# Editing a nanobody against a Leptotrichiaceae DUF4911 domain-containing protein

Target sequence: MIDYEYIIKIDRKDIDIMNKITEAYEGIGNIRTLSASEGLVKILTNKYFLNDVDLMLEKIRKVFKINVEVLSIKKWEGEI

Starting nanobody (VHH) sequence: EVQLLESGGGEVQPGGSLRLSCAASGFPVSTYRMSWYRQAPGKQREWVSIIFIIGYTQYAESVKGRFTISRDNAKNTLYLQMSSLRAEDTAVYYCARGLGFGPFDDDDDDYDYWGQGTLVTVKP

The predicted pose of the binder on its target:
């Protein structure tokens, strides 16, 4: 069940490596690029994986040196 | 042993300011989502604010613009800076360590450890 949505922004140059990194984390959510030219990425997840998503993003910042900007985290409301 | 200890509560006039602290032991505060909750006499406990591991913050509408959540990883301490205090802010304030749902549901299963609370009284 999808409960939460992250919208993040990264530098356009990092989109390809971001896609490769996130393949290793498929089990914690649905991660996809909304706009490669704007560097926008969406992560859909549930309450059980919120900490894992955050830890993944911290590792992406610290280990891979990708500038991750969190634009929003909100409860998924697409199932009204 | 995981422990959370709130401090900094007290009595204040309307419009005043207080800073609450939540000293954590047994885990780094940077590795969990952390929240503040409050419970006024005769009312259900309500969520106040959250800071995510990634550093993103959110606030209840009733406190937005007046309260600021933060953490100091070196001191392993969570903070709530409160300003423009009002009588309706009178409550026991609790910090909590998050496992699941964030600020949108008040579900005890989303938090595994809670502090003992610190009382904030805003005089009418």
């Amino acid at each position: 069940m999808i409960d939460y949505e992250y919208i993040i922004k990264i530098d356009r140059k990092d989109i390809d490596i971001m896609n490769k990194i996130t393949e290793a984390y498929e089990g914690i959510g649905n991660i996809r690029t909304l706009s490669a030219s704007e560097g926008l990425v969406k992560i859909l997840t549930n309450k059980y994986f919120l900490n894992d998503v955050d830890l993944m993003l911290e590792k992406i910042r610290k280990v891979f040196k990708i500038n991750v900007e969190v634009l929003s985290i909100k409860k998924w409301e697409g199932e009204i | 042993e995981v422990q959370l200890l709130e401090s900094g509560g007290g009595e204040v006039q309307p419009g005043g300011s207080l800073r609450l602290s939540c000293a954590a032991s047994g885990f780094p505060v940077s590795t969990y989502r952390m929240s503040w909750y409050r419970q006024a006499p005769g009312k259900q406990r309500e969520w106040v604010s959250i800071i995510f591991i990634i550093g993103y913050t959110q606030y209840a509408e009733s406190v937005k613009g007046r309260f600021t959540i933060s953490r100091d990883n070196a001191k392993n301490t969570l903070y709530l800076q409160m300003s423009s205090l009002r009588a309706e802010d009178t409550a026991v304030y609790y910090c909590a360590r998050g496992l699941g749902f964030g600020p949108f549901d008040d579900d005890d299963d989303d938090y595994d450890y809670w502090g003992q609370g610190t009382l904030v009284t805003v005089k009418p």

The site on the target includes a helix running through Leu50, Asn51, Asp54, Leu55, Leu57, Glu58 and Arg61, the loop residues Lys47 and Tyr48, and strands carrying Tyr4 and Val70 to Lys75. At the start, the nanobody's CDR1 meets the helix, CDR2 spans helix and strand, and CDR3 reaches Tyr4, Lys47 and Lys75.

All structures and binding effects here are computed, not measured. Numbering is sequential along each chain and follows no antibody scheme. Every edit is made to the best nanobody so far, called the reference.

## Design 1: Ile53Asp

True or false: Ile53Asp would outperform the reference in binding the target.

Prediction: False, it would underperform badly.

In CDR2, Ile53 rests against the target's Asn51, Asp54 and Leu55, with a backbone hydrogen bond to Asp54. The variant cannot be placed reliably. Aspartate removes hydrophobic surface and probably repels the target's Asp54.

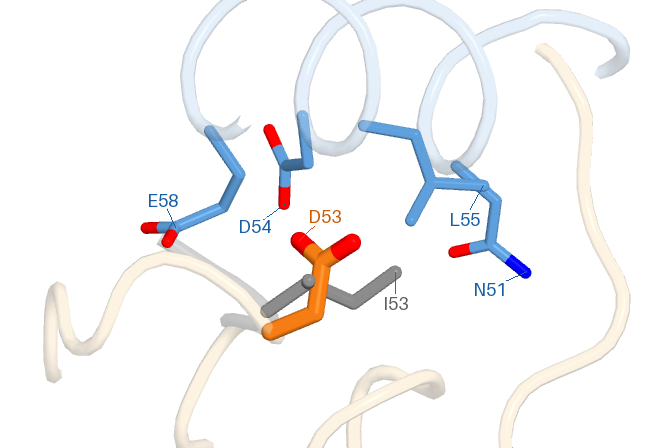
Ile53Asp laid onto the reference pose, with the old side chain gray, the new one orange, and target Asn51, Asp54, Leu55 and Glu58 blue. The close-ups each come from a single predicted structure, whose polar contacts are dashed; the discussion ignores those that don't recur across predictions.

## Design 2: Tyr56Val

Is binding gained or reduced with Tyr56Val?

Prediction: Greatly reduced.

Tyr56 in CDR2 lies along the target's Val70, Ser72 and Ile73. With valine, no dependable binding arrangement emerges. A short, branched side chain probably cannot cover the strand as the ring does.

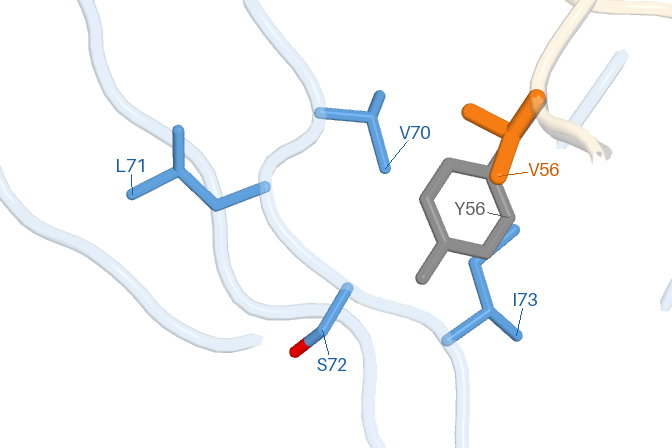
Tyr56Val beside target Val70, Leu71, Ser72 and Ile73.

## Design 3: Tyr56Ile

Does the Tyr56Ile variant bind less well than the reference?

Prediction: Yes, far less well.

The same ring is removed from the target strand, and the complex is again uncertain. Isoleucine is larger than valine and strongly hydrophobic, which suggests that greasiness alone cannot replace tyrosine's shape and reach.

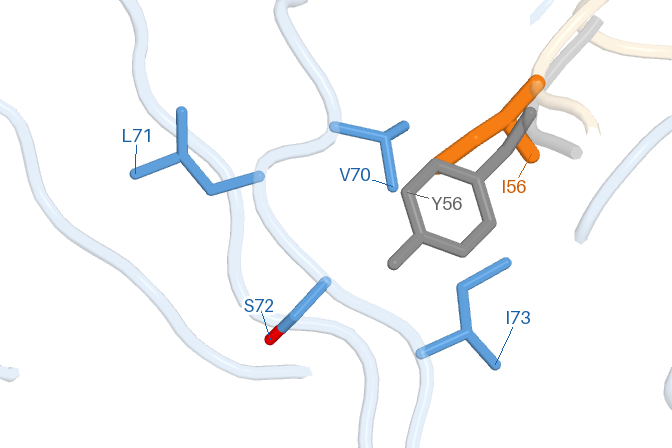
Tyr56Ile beside the target strand from Val70 to Ile73.

## Design 4: Phe101Glu

Is the interaction likely to be reinforced by Phe101Glu?

Prediction: No, likely undermined.

Phe101 in CDR3 leans on the target's Lys47. Glutamate could in principle pair with that lysine, but it makes no lasting target contact, so the packing is lost without compensation.

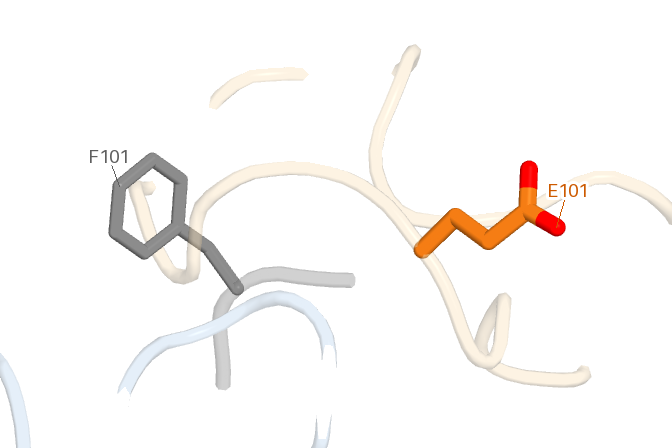
Phe101Glu with the old binder laid onto the new pose and no target residue close enough to draw.

## Design 5: Gln58Phe

Is binding diminished in the Gln58Phe variant?

Prediction: Yes, severely diminished.

Gln58 in CDR2 hydrogen-bonds to the backbone of the target's Ile73. Phenylalanine has no polar side-chain group to do this, which may be why the variant finds no convincing placement.

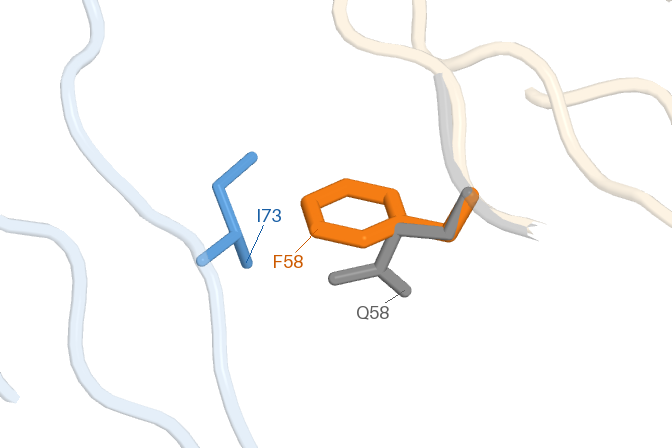
Gln58Phe laid onto the reference pose beside target Ile73.

## Design 6: Arg33Lys

Is the Arg33Lys variant predicted to improve on the reference?

Prediction: No, it is a step backward.

Arg33 in CDR1 sits against the target's Leu50 and hydrogen-bonds to Asn51. Lysine keeps the charge but only grazes both, suggesting that arginine's reach and broad guanidinium group matter.

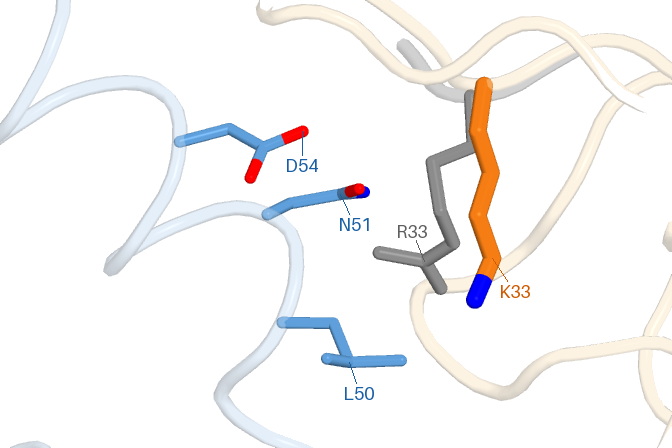
Arg33Lys near target Leu50, Asn51 and Asp54.

## Design 7: Gln58Tyr

True or false: Gln58Tyr would bind better than the reference.

Prediction: False, it would underperform.

Tyrosine keeps the hydrogen bond to the target's Ile73 backbone, perhaps explaining why it costs less than phenylalanine. The binder's Arg33 also gains a salt bridge with target Asp54. These contacts do not explain the decline.

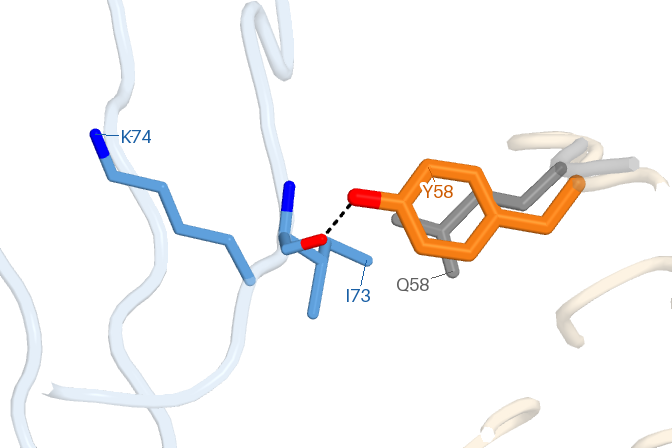
Gln58Tyr beside target Ile73 and Lys74.

## Design 8: Gly100Phe

Is binding gained or reduced with Gly100Phe?

Prediction: Gained, and this design becomes the reference.

Gly100 in CDR3 only brushes the target's Lys47 and Leu50. Phenylalanine settles against target Asn51 and makes a backbone hydrogen bond with it.

Elsewhere, the binder's Pro103 replaces Phe101 against target Lys47, Phe104 reaches target Leu50, and Ile54 gains a backbone hydrogen bond to target Asp54. The benefit may come from both the added ring and a reseated loop.

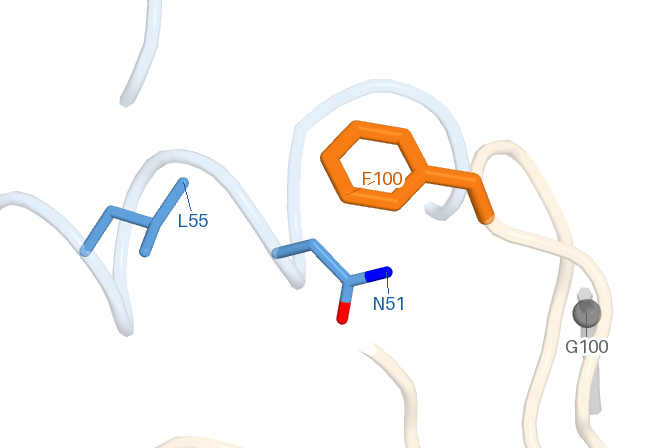
Gly100Phe near target Asn51 and Leu55, with the old binder laid onto the new pose.

## Design 9: Pro103Gly

Does the Pro103Gly variant bind less well than the reference?

Prediction: No, it binds better, and the edit is carried forward.

Pro103 in CDR3 presses on the target's Lys47, whereas glycine merely skims Tyr4, Lys47 and Leu50. Its binder neighbours gain hydrogen bonds to target Tyr4, a backbone bond for Phe104 and another bond for Asp105. Removing proline's constraint plausibly lets the loop reach these positions.

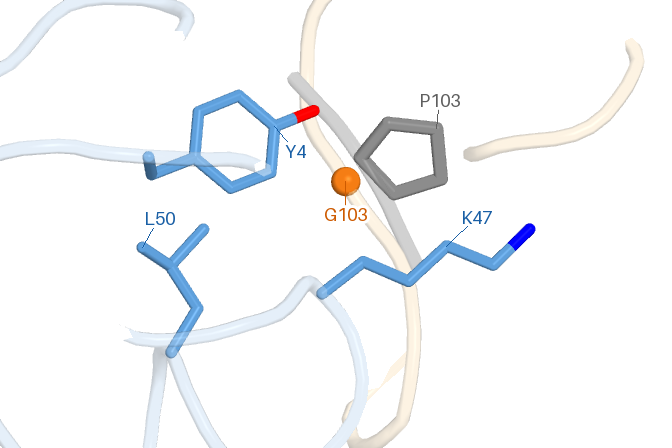
Pro103Gly among target Tyr4, Lys47 and Leu50.

## Design 10: Arg33Asn

Is the interaction likely to be reinforced by Arg33Asn?

Prediction: No, likely undermined, and by a wide margin.

Arginine's contacts with target Leu50 and Asn51 give way to an uncertain complex. Asparagine can form hydrogen bonds, but is probably too short to serve both residues.

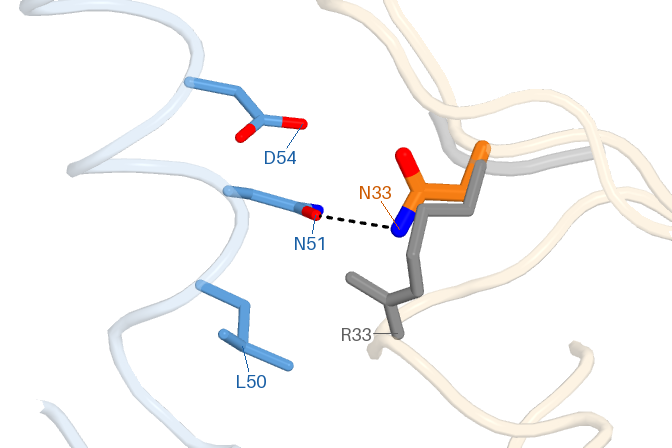
Arg33Asn near target Leu50, Asn51 and Asp54.

## Design 11: Ile53Phe

Is binding diminished in the Ile53Phe variant?

Prediction: No, it is essentially unchanged, and the reference keeps Ile53.

Isoleucine now contacts the target's Asn51 and Asp54, with a backbone hydrogen bond to the latter. Phenylalanine lies against Asp54 and Leu55 without that bond. This patch of helix appears to accept either hydrophobic shape, in contrast to aspartate.

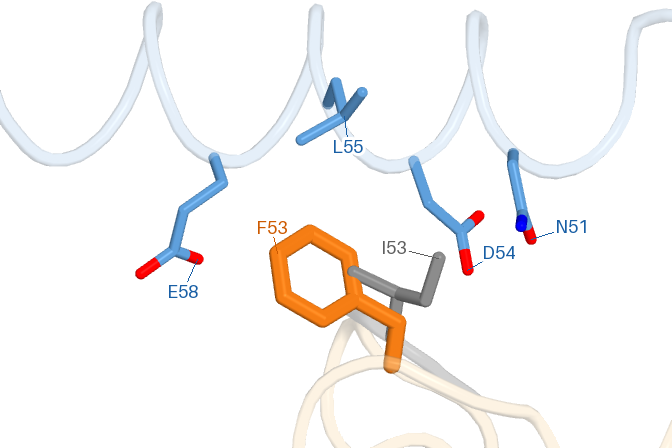
Ile53Phe beside target Asn51, Asp54, Leu55 and Glu58.

## Design 12: Arg33His

Would Arg33His be an improvement on the reference?

Prediction: No, a large step backward.

Histidine keeps the hydrogen bond to target Asn51 but loses the packing against Leu50. In the binder's CDR3, Phe100 leaves target Asn51 for Tyr48, Phe101 returns to target Lys47, and Phe104 loses its backbone bond to target Tyr4. Arginine may therefore help seat that loop too.

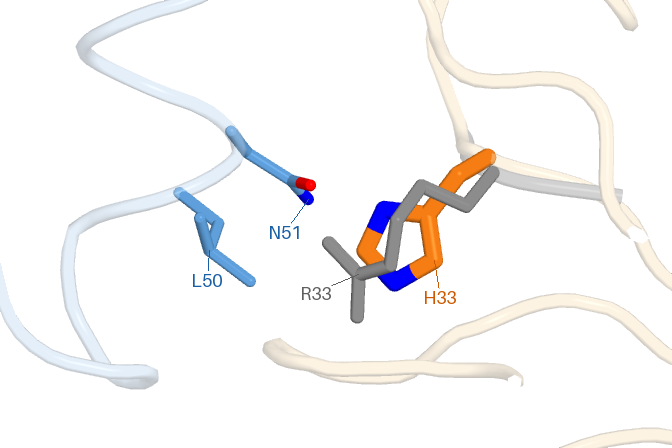
Arg33His beside target Leu50 and Asn51.

## Design 13: Phe101Tyr

True or false: Phe101Tyr would outperform the reference.

Prediction: False, the two would roughly tie, so Phe101 stays.

In this reference, the binder's Phe101 rests on the target's Tyr48. Tyrosine does the same, and its hydroxyl adds no evident contact. The shared ring seems to do the work.

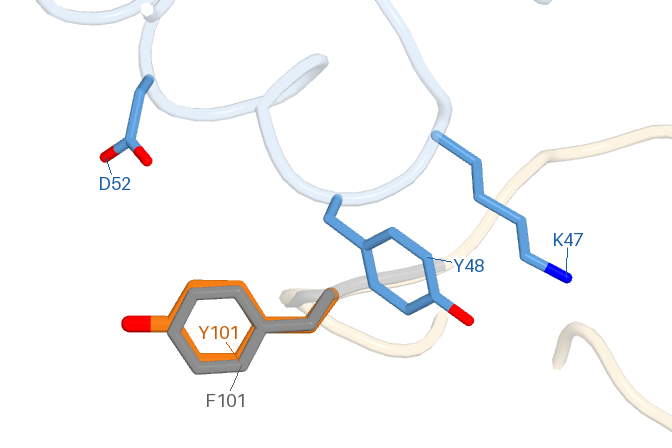
Phe101Tyr near target Lys47, Tyr48 and Asp52.

## Design 14: Thr31Arg

Is binding gained or reduced with Thr31Arg?

Prediction: Gained, and the edit joins the reference.

Thr31 in CDR1 scarcely reaches the target's Asn51. Arginine lies against target Leu55 and forms a salt bridge with Glu58. Its long chain and positive tip appear well matched to a hydrophobic residue and an acid one helical turn apart.

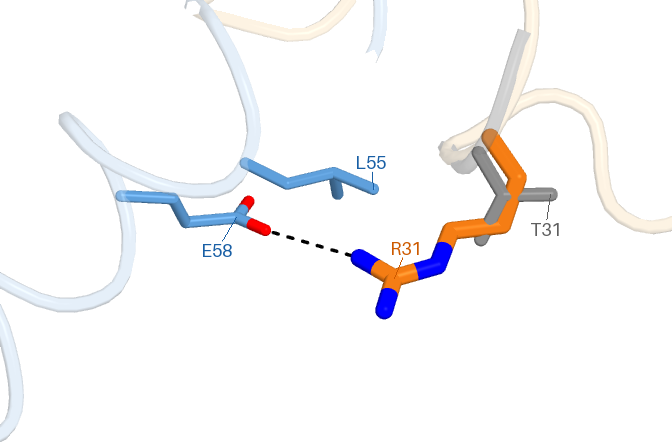
Thr31Arg beside target Leu55 and Glu58.

## Design 15: Phe100Gly

Does the Phe100Gly variant bind less well than the reference?

Prediction: Yes, far less well.

Restoring glycine keeps the backbone hydrogen bond to target Asn51 but removes the packing there. The binder's Phe104 and Asp105 lose their hydrogen bonds to target Tyr4, and Tyr56 loses contact with target Leu71. The ring probably steadies the interface beyond its own contact.

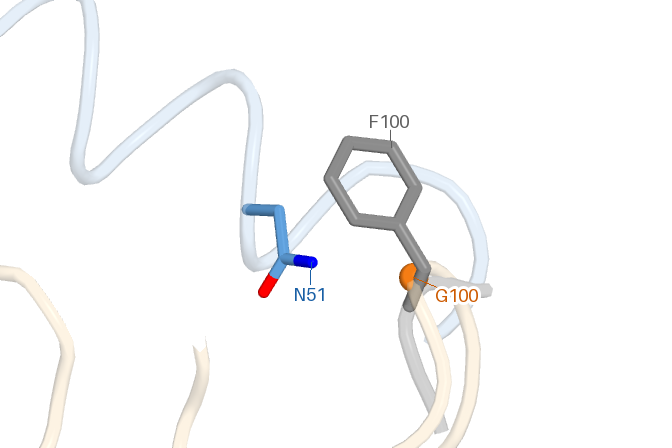
Phe100Gly beside target Asn51.

## Design 16: Arg33His

With the binder's Arg31 in place, is Arg33His likely to reinforce the interaction?

Prediction: No, it likely undermines it severely.

Histidine again keeps the bond to target Asn51 and gives up Leu50. The binder also loses backbone hydrogen bonds from Gly102 to target Lys47 and from Phe104 to target Tyr4, along with Tyr56's contact with target Leu71. A new salt bridge between binder Asp110 and target Lys47 apparently cannot compensate.

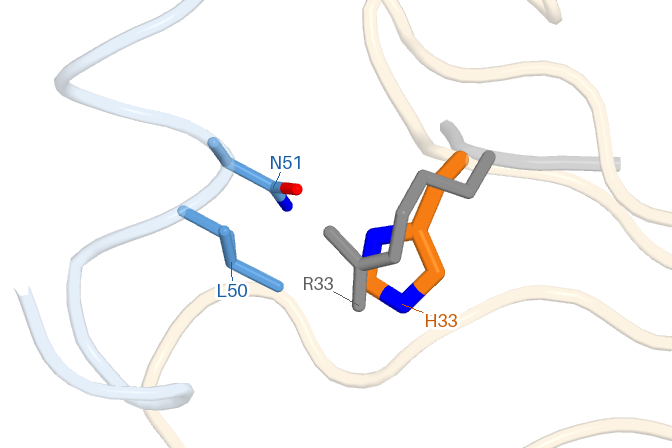
Arg33His near target Leu50 and Asn51.

## The final design: Thr31Arg + Gly100Phe + Pro103Gly

Design 14 is the best overall. It is predicted to bind far better than the start, with a confidently modelled interface.

Final sequence: EVQLLESGGGEVQPGGSLRLSCAASGFPVSRYRMSWYRQAPGKQREWVSIIFIIGYTQYAESVKGRFTISRDNAKNTLYLQMSSLRAEDTAVYYCARGLFFGGFDDDDDDYDYWGQGTLVTVKP

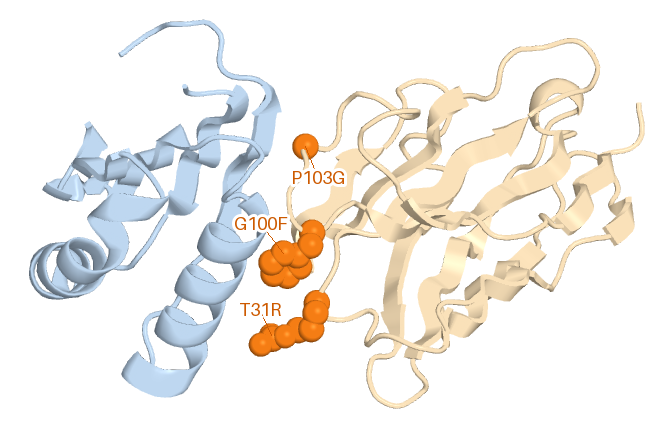
The final complex, with the target pale blue, the binder pale orange, and the side chains changed by Thr31Arg + Gly100Phe + Pro103Gly as orange spheres.

## What this target wants from a binder

Along the target helix, the predictions favor two binder arginines: Arg31 for target Leu55 and Glu58, and Arg33 for target Leu50 and Asn51. Binder position 53 suits isoleucine or phenylalanine. Against the target strand, they favor the binder's Tyr56 for its broad ring and Gln58 for its hydrogen bond to the backbone.

In CDR3, they favor phenylalanine at 100, an aromatic ring at 101 and glycine at 103, with Phe104 and Asp105 engaging target Tyr4. Those last two, like the binder's Phe52, Ile54 and Gly102, make modelled contacts but are untested by edits.

The predictions argue against acids at binder positions 53 and 101, valine or isoleucine at 56, phenylalanine or tyrosine at 58, glycine at 100, and shorter substitutes for Arg33, even those that keep its charge or hydrogen bond.